# Editing a nanobody against gonadal protein gdl

Our target was gonadal protein gdl from Eumetazoa, possibly just one domain of it.

Target sequence: MDIANPTPQDLQAKLYFLMEQLQHMAGELPPKYQMRLPYELLSGLANSLLNDTIFEIVKGLMEIQHVTEKHLFQQRLQLLNQQKIECQEALSATVVDDKLNSIKAALFKKHKEELKEMDMKLVLQLDQKVADQQSILEKAGVPGFYVTNNPVEIQVQMRLCDFIIRLSKMDIPA

Starting nanobody, numbered sequentially along the chain: QVQLQESGGGLVQPGGSLRLSCAASGTISSFSTMGWYRQAPGKERELVASIYSNVIPKYAESVEGRFTISRDNVKNTLYLQMNSLKPEDTAMYYCRDDWYESWGQGTQVTVSS

Predicted structure:
Amino acid sequence: MDIANPTPQDLQAKLYFLMEQLQHMAGELPPKYQMRLPYELLSGLANSLLNDTIFEIVKGLMEIQHVTEKHLFQQRLQLLNQQKIECQEALSATVVDDKLNSIKAALFKKHKEELKEMDMKLVLQLDQKVADQQSILEKAGVPGFYVTNNPVEIQVQMRLCDFIIRLSKMDIPA
Amino acid sequence: QVQLQESGGGLVQPGGSLRLSCAASGTISSFSTMGWYRQAPGKERELVASIYSNVIPKYAESVEGRFTISRDNVKNTLYLQMNSLKPEDTAMYYCRDDWYESWGQGTQVTVSS
């Protein structure tokens, strides 16, 4: 019974539910995003979601996203901890109080530049992860996904991913 | 849609500390930028701190080194730890989510000797 062929009535009920939810979710967004989520796009997406393959792909991509964010956060935290230790060691080695302010100023400047360089690297890695997600979904034939560097288009694609994730957590008619 | 509710404001002496909280109803996207803004009487609302992807915070120059933004996705809560408070930090503080372009109602912070 677990792998029964769905009837046309089952598929139509599923499609109707998906369309209703997608239209509702699109309506929750600011108008600038609603303009880019026309009925035709949502209909194509709903049809692509009639089998569960795309849900599994998006769930996997989001798990990878979370692991990536955790690793990047830990890299940044490690730098901050190293900066804290460097500060503690330099200040504890300083005997003359007049030089404490000079050492603090030099370390502040150094650490600010290190964080700037780290953050640039982290942004590039996050951007590459987004591009990888776009490519995977495009190759899977999901409507609305393609590789782009246009910020508004990326924001629309992120909302589409969120819709798919929210749908995957709902009780969808068989 | 997400509804945002700020708390943790109050009256504090110069040099004191406060921790602001912003509870969000619903799931916050990992791609969303969330932030704290403030508005003093007669001034425009200005960005205080924002955080991208739970990884990269950014701060207004006037608060850098004194304020720390953080985000707890399990609790759907955004935080602002404010240390070494100054009278010029006195303002209504607002939480914002860029995903839905939602604002909270605000929480008052007053720094007075």
């Amino acid at each position: 019974m677990d792998i029964a062929n769905p009837t046309p009535q089952d598929l139509q009920a599923k499609l109707y539910f998906l369309m209703e939810q997608l239209q509702h979710m699109a309506g929750e967004l600011p108008p600038k995003y609603q303009m880019r989520l026309p009925y035709e796009l949502l209909s194509g997406l709903a049809n692509s979601l009639l089998n569960d393959t795309i849900f599994e792909i998006v769930k996997g991509l989001m798990e990878i996203q979370h692991v990536t964010e955790k690793h990047l956060f830990q890299q940044r935290l490690q730098l901050l901890n190293q900066q804290k230790i460097e500060c503690q060691e330099a200040l504890s080695a300083t005997v003359v109080d007049d030089k404490l302010n000079s050492i603090k100023a030099a370390l502040f400047k150094k650490h600010k530049e290190e964080l700037k360089e780290m953050d640039m690297k982290l942004v590039l890695q996050l951007d590459q992860k987004v591009a990888d997600q776009q490519s995977i979904l495009e190759k899977a034939g999901v409507p609305g996904f393609y590789v782009t560097n246009n910020p508004v288009e990326i924001q629309v694609q992120m909302r589409l991913c969120d819709f798919i994730i929210r749908l995957s957590k709902m009780d969808i008619p068989a | 849609q997400v509804q945002l509710q700020e708390s943790g404001g109050g009256l504090v002496q110069p040099g004191g500390s406060l921790r602001l909280s912003c509870a969000a109803s619903g799931t916050i996207s990992s791609f969303s930028t969330m932030g704290w803004y403030r508005q003093a009487p007669g001034k425009e609302r200005e960005l205080v701190a924002s955080i991208y992807s739970n990884v990269i915070p950014k701060y207004a120059e006037s608060v850098e080194g004194r304020f720390t933004i953080s985000r707890d996705n399990v609790k759907n809560t955004l935080y602002l730890q404010m240390n070494s408070l100054k009278p010029e930090d006195t303002a209504m503080y607002y939480c914002r989510d860029d995903w839905y372009e939602s604002w909270g109602q605000g929480t008052q912070v007053t720094v007075s000797s």

All the structures and binding effects here came from computation rather than experiment.

## 1. I56F and Y100P

We began with two edits to the binder. Ile56, in CDR2, rested against the target's Asp119, Leu122 and Val123. Tyr100, in CDR3, touched the target's Leu29 and hydrogen-bonded to Arg166.

For this variant, we'd expect binding to be far weaker than the starting design's. It could not be placed reliably on the target, so there were no contacts to read. Phenylalanine may have crowded the site, or proline may have distorted the loop. The starting design remained the incumbent.

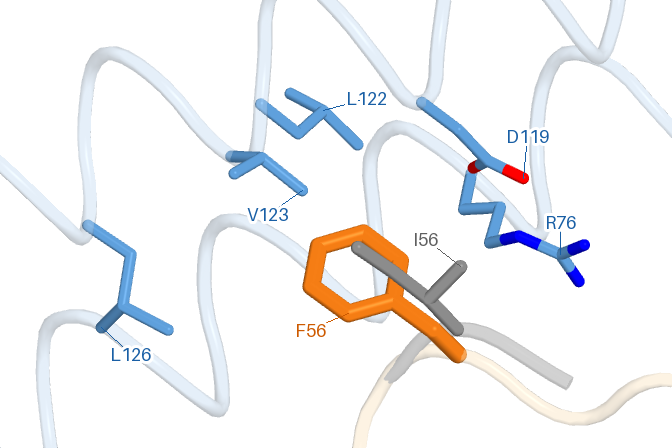
I56F near target Asp119, Leu122 and Val123, with the old side chain gray, the new one orange and target residues blue. Each close-up shows one of several predicted models, with close polar atoms joined by dashes; only those that persist from model to model count as bonds in the text.

## 2. V55F and Y100E

Binder Val55, in CDR2, lay against the target's Glu69 and Leu72, while Tyr100 still met Leu29 and Arg166.

The prediction for this pair: binding stayed about as it was. Phe55 spread over target Leu72, Phe73, Arg76 and Leu126, but Glu100 found no lasting partner. A gain in one loop may have offset a loss in the other. Neither edit was kept.

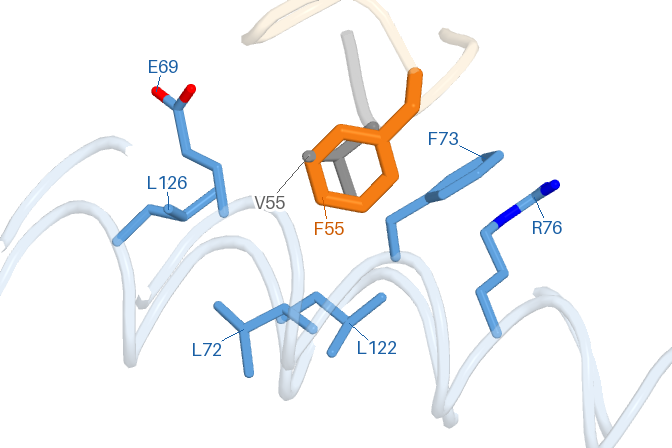
V55F beside target Leu72, Phe73, Arg76 and Leu126.

## 3. Y52R and W99F

In the binder's CDR2, Tyr52 leaned on target Leu126. In CDR3, Trp99 covered target Met158, Arg159 and Asp162, with a backbone hydrogen bond to Arg159.

As a result of these edits, predicted affinity increased. Arg52 kept Leu126 and added a salt bridge to target Asp127, while Phe99 preserved the tryptophan's contacts. Arginine plausibly suited this spot because its long stem can lie on a leucine while its charged tip reaches an acid, though either edit could have contributed. This became the incumbent.

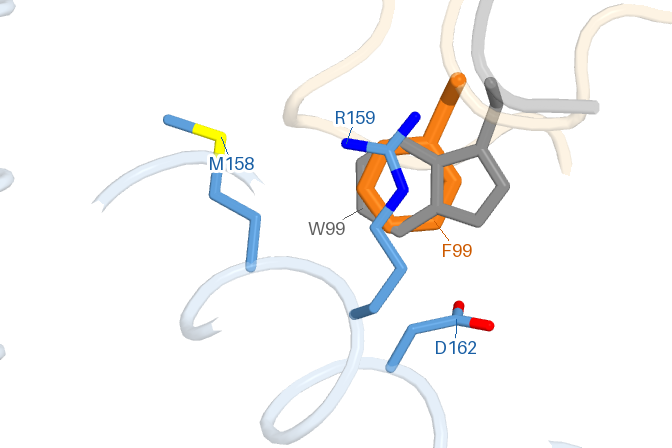
W99F beside target Met158, Arg159 and Asp162.

## 4. F99T and Y100L

Binder Phe99 now occupied that Met158, Arg159 and Asp162 patch, and its neighbor Tyr100 hydrogen-bonded to target Asp162.

Relative to the incumbent, this variant was predicted to bind worse. Thr99 touched only target Gln155, and Leu100 just grazed Pro30. Threonine was probably too small to cover the patch, and leucine had no hydroxyl to offer the aspartate. We kept the incumbent.

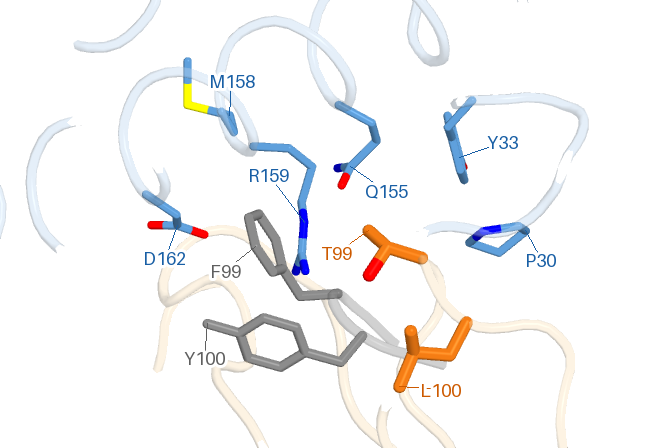
F99T and Y100L with target Pro30, Gln155, Met158, Arg159 and Asp162.

## 5. S30T

Next came binder Ser30, in CDR1, which only brushed the target's Met62, Gln65 and Glu69.

When S30T was introduced, the modelled complex was about as tight as before. Thr30 made similarly faint contact with target Met62 and His66, so the extra methyl group apparently found little to do. The edit was set aside.

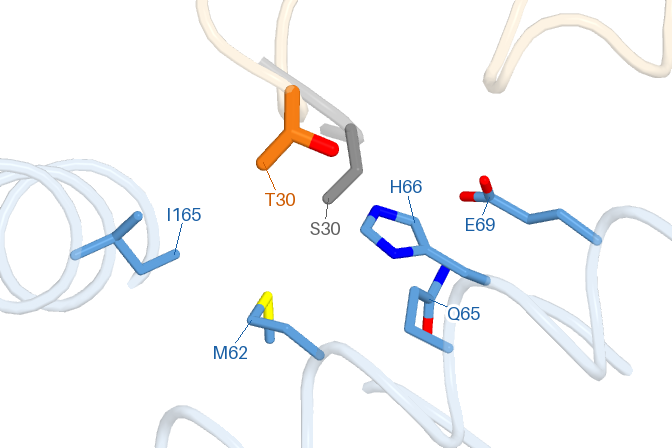
S30T near target Met62, Gln65, His66 and Glu69.

## 6. F31Y

One step along CDR1, binder Phe31 nestled against the target's Met62, Met158 and Cys161.

The binder with F31Y was predicted to outbind the incumbent. Tyr31 kept Met158 and Cys161, traded Met62 for Val130, and hydrogen-bonded to target Gln133. One added hydroxyl seemingly let the ring satisfy a polar partner while staying in hydrophobic surroundings. This variant became the incumbent.

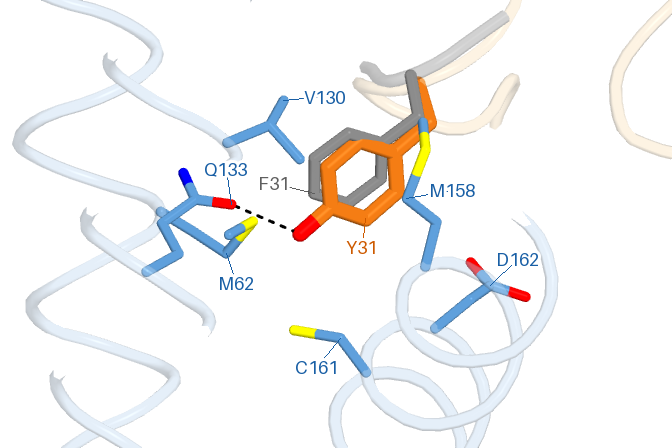
F31Y among target Met62, Val130, Gln133, Met158 and Cys161.

## 7. F99W

This edit restored the binder's original tryptophan where Phe99 met target Met158, Arg159 and Asp162.

For the F99W variant, we'd expect weaker binding than the incumbent's. Trp99 touched the same residues and made the same backbone bond, so its own contacts didn't explain the drop. Binder Tyr100, however, gave up its hydrogen bond to target Asp162 for one to Arg166; perhaps the larger ring displaced it. Phe99 stayed.

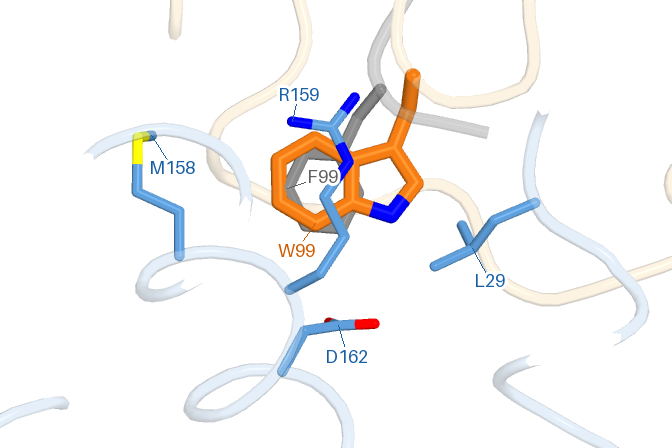
F99W beside target Met158, Arg159 and Asp162.

## 8. Y31M and Y100K

Here both edits replaced binder tyrosines. Tyr31 sat among target Val130, Met158 and Cys161 and bonded to Gln133, while Tyr100 lay against Asp162 and bonded to it.

The computed verdict: binding weakened sharply. Met31 touched only Asp162, and Lys100 put a positive charge close to target Arg166. Lost ring contacts, lost hydrogen bonds and repulsion could all have contributed. Both tyrosines stayed.

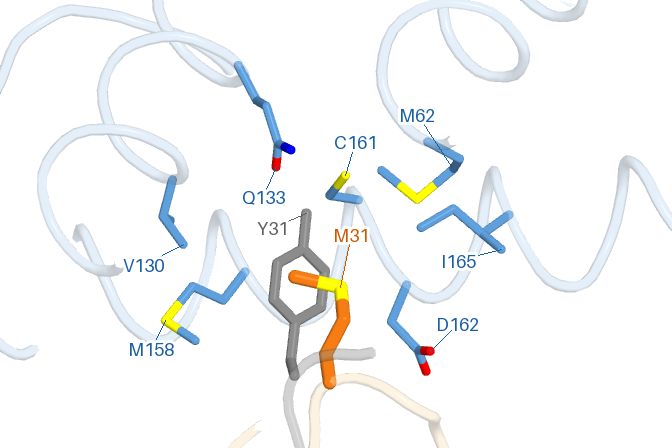
Y31M with target Val130, Gln133, Met158, Cys161 and Asp162.

## 9. S29T, S30M and P57V

In the binder's CDR1, Ser29 skimmed target Asp162, and Ser30 skimmed Met62, Gln65 and Glu69. In CDR2, Pro57 rested against target Arg76.

With these three edits, predicted affinity decreased. Yet each new residue found a partner: Thr29 hydrogen-bonded to Asp162, Met30 lay against Met62 and Gln65, and Val57 made a backbone hydrogen bond to Arg76. Binder Arg52 did lose target Leu126, and removing proline may have loosened CDR2, but the contacts gave no clear explanation. The incumbent stood.

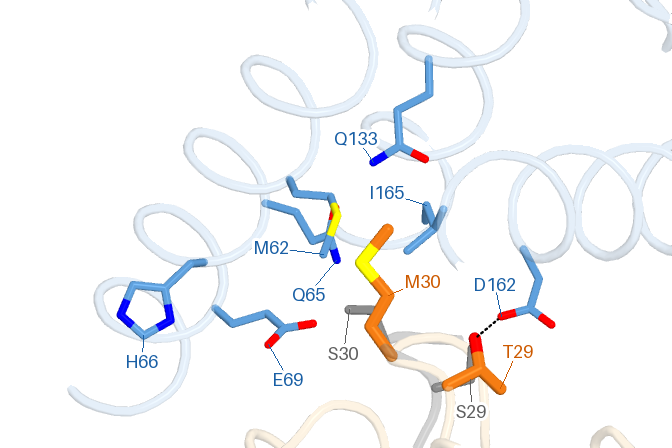
S30M and S29T near target Met62, Gln65 and Asp162.

## 10. P57V and F99L

Again binder Pro57, against target Arg76, was replaced, this time along with Phe99 on the Met158, Arg159 and Asp162 patch.

Relative to the incumbent, this variant was expected to bind worse. Val57 repeated its backbone bond to Arg76. Leu99 held Arg159 and Asp162 but lost Met158, suggesting that a flat ring covered the methionine better. The proline's removal may also have mattered. Neither edit was carried forward.

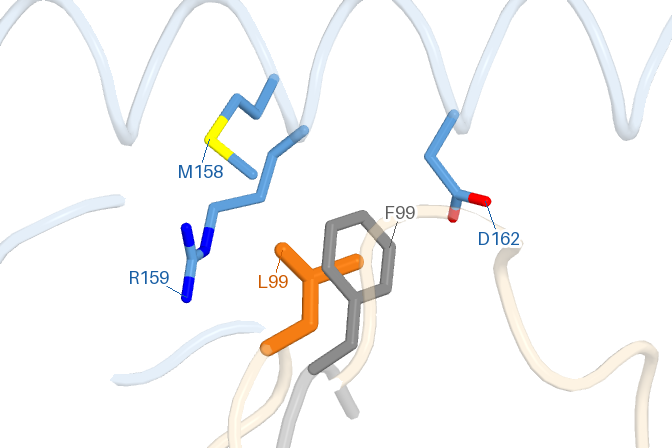
F99L beside target Met158, Arg159 and Asp162.

## 11. S30T, V55F and D98N

Binder Ser30 lightly touched target Met62, Gln65 and Glu69, and Val55 lay against Glu69 and Leu72. Asp98, in CDR3, had only glancing contact with target Arg159.

When these edits were introduced, the modelled complex was tighter. Thr30 hydrogen-bonded to Gln65, Phe55 settled against Leu72 and Phe73, and Asn98 remained marginal. Binder Ser53 also gained a hydrogen bond to Glu69. An aromatic ring on that hydrophobic surface was a plausible benefit, and S30T alone had changed little earlier, but we couldn't assign the credit. All three entered the new incumbent.

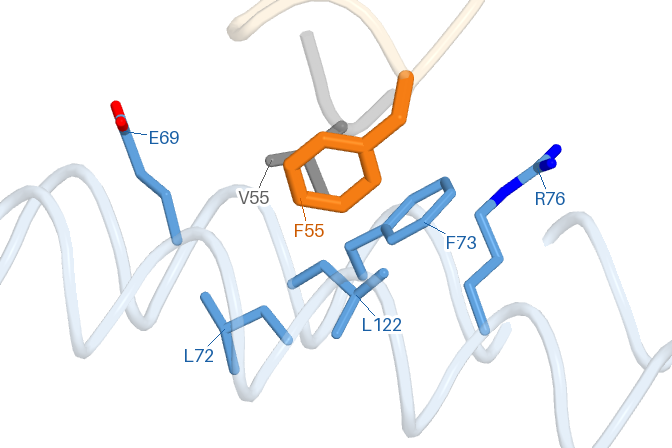
V55F beside target Glu69, Leu72 and Phe73.

## 12. Y31K, R52L and F99L

These edits spanned all three binder loops. Tyr31 contacted target Val130, Met158, Cys161 and Asp162 and bonded to Gln133. Arg52 held Leu126 and Asp127, and Phe99 covered Met158, Arg159 and Asp162.

This binder was predicted to underperform the incumbent by a wide margin. Lys31 touched only Gln65 and Met158, Leu52 scarcely reached Val123, and Leu99 retained only Arg159. Giving up two rings and a salt bridge together was probably too much. The incumbent stayed.

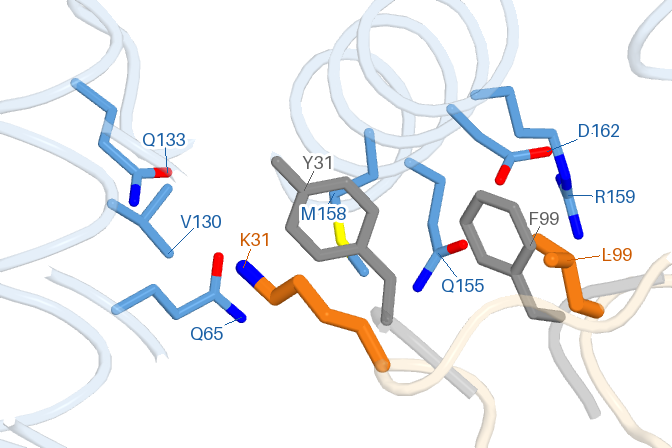
Y31K and F99L with target Gln65, Val130, Gln133, Met158, Arg159 and Asp162.

## 13. E101Q

Binder Glu101, in CDR3, rested on target Pro30 and formed a salt bridge with Lys32.

For the E101Q variant, we'd expect far weaker binding than the incumbent's. Gln101 still touched Pro30, but the salt bridge vanished, as did binder Ser53's bond to target Glu69. Glutamine is nearly glutamate's shape without its charge, so this single edit pointed strongly to the charge. Glu101 was retained.

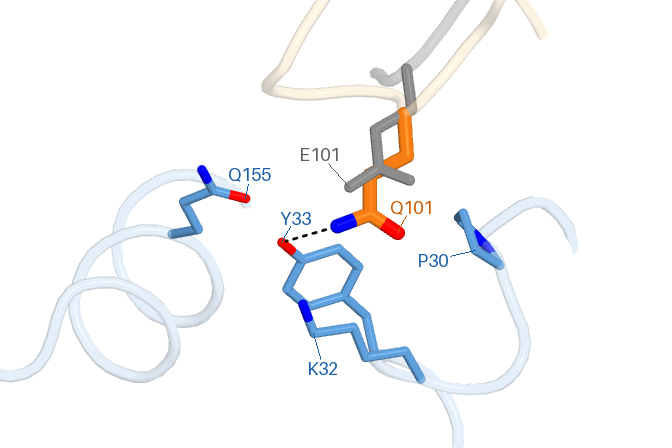
E101Q near target Pro30 and Lys32.

## 14. P57L and Y100R

By now binder Pro57 only grazed target Arg76 and Asp119, while Tyr100 lay against Asp162 and hydrogen-bonded to it.

The prediction for this pair: binding weakened. Leu57 made no persistent contact. Arg100 formed a salt bridge with Asp162 but also sat close to target Arg166. As with lysine, repulsion may have been costly, although the proline was lost too. We kept the incumbent.

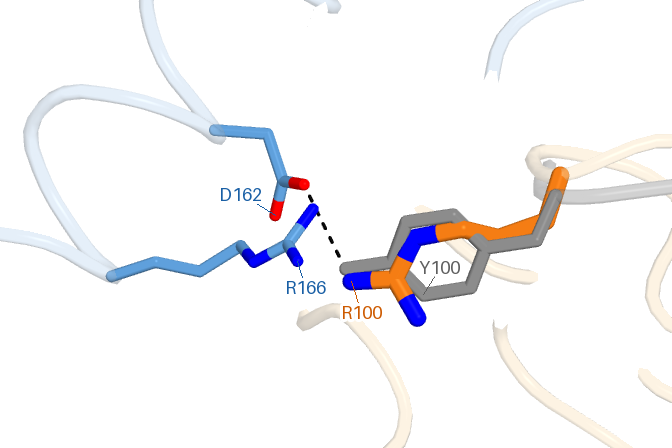
Y100R near target Asp162 and Arg166.

## 15. R52Q and S53G

In the binder's CDR2, Arg52 lay along target Leu126 and paired with Asp127, and Ser53 hydrogen-bonded to target Glu69.

As a result of these edits, predicted affinity fell steeply. Gln52 only brushed Val123, and Gly53 hardly met Glu69 and Leu126. Without the charge and the hydroxyl, the loop probably lost its grip on both acids. Neither edit was kept.

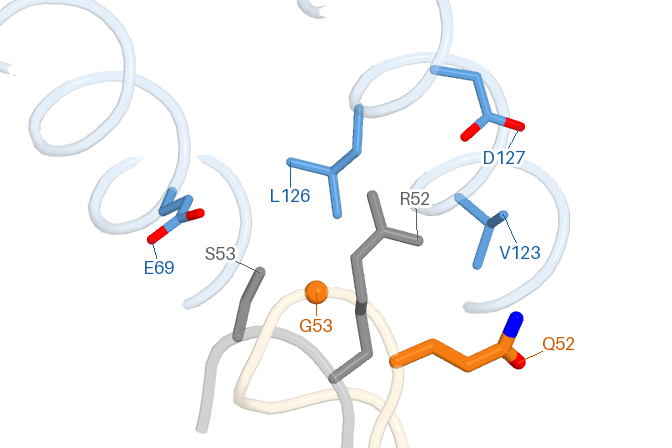
R52Q and S53G with target Glu69, Val123, Leu126 and Asp127.

## What the predictions favored

The best design overall was variant 11, carrying S30T, F31Y, Y52R, V55F, D98N and W99F. It was predicted to bind far better than the starting nanobody, with a confidently modelled interface.

Final sequence: QVQLQESGGGLVQPGGSLRLSCAASGTISTYSTMGWYRQAPGKERELVASIRSNFIPKYAESVEGRFTISRDNVKNTLYLQMNSLKPEDTAMYYCRDNFYESWGQGTQVTVSS

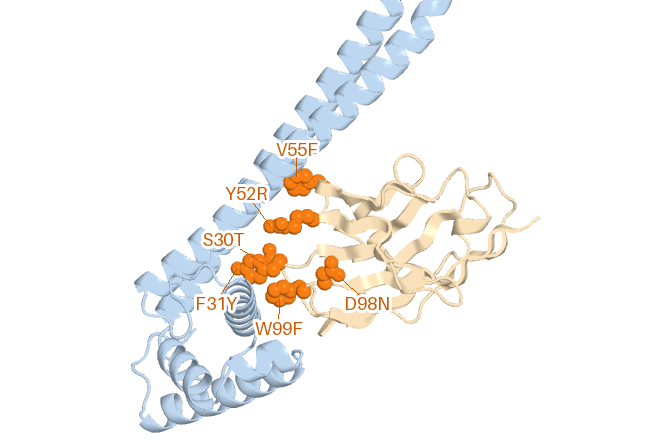
The whole final complex, with the target pale blue, the binder pale orange and side chains that differ from the start as orange spheres.

Single edits gave the clearest guidance. The predictions favored tyrosine at binder position 31, touching target Val130, Met158 and Cys161 and bonding to Gln133. They preferred phenylalanine to tryptophan at 99, over Met158, Arg159 and Asp162, and a negative charge at 101, facing Lys32.

Combined edits suggested the rest: arginine at binder position 52 for target Leu126 and Asp127, phenylalanine at 55 for Leu72 and Phe73, and isoleucine at 56 for Leu122 and Val123. Hydroxyl-bearing side chains at 30, 53 and 100 supplied hydrogen bonds to target Gln65, Glu69 and Asp162, respectively.

The predictions argued against neutralizing the binder's Glu101 and, less directly, against removing the rings at 31 and 99, replacing Arg52 or Pro57, or placing a positive charge at 100, next to the target's Arg166.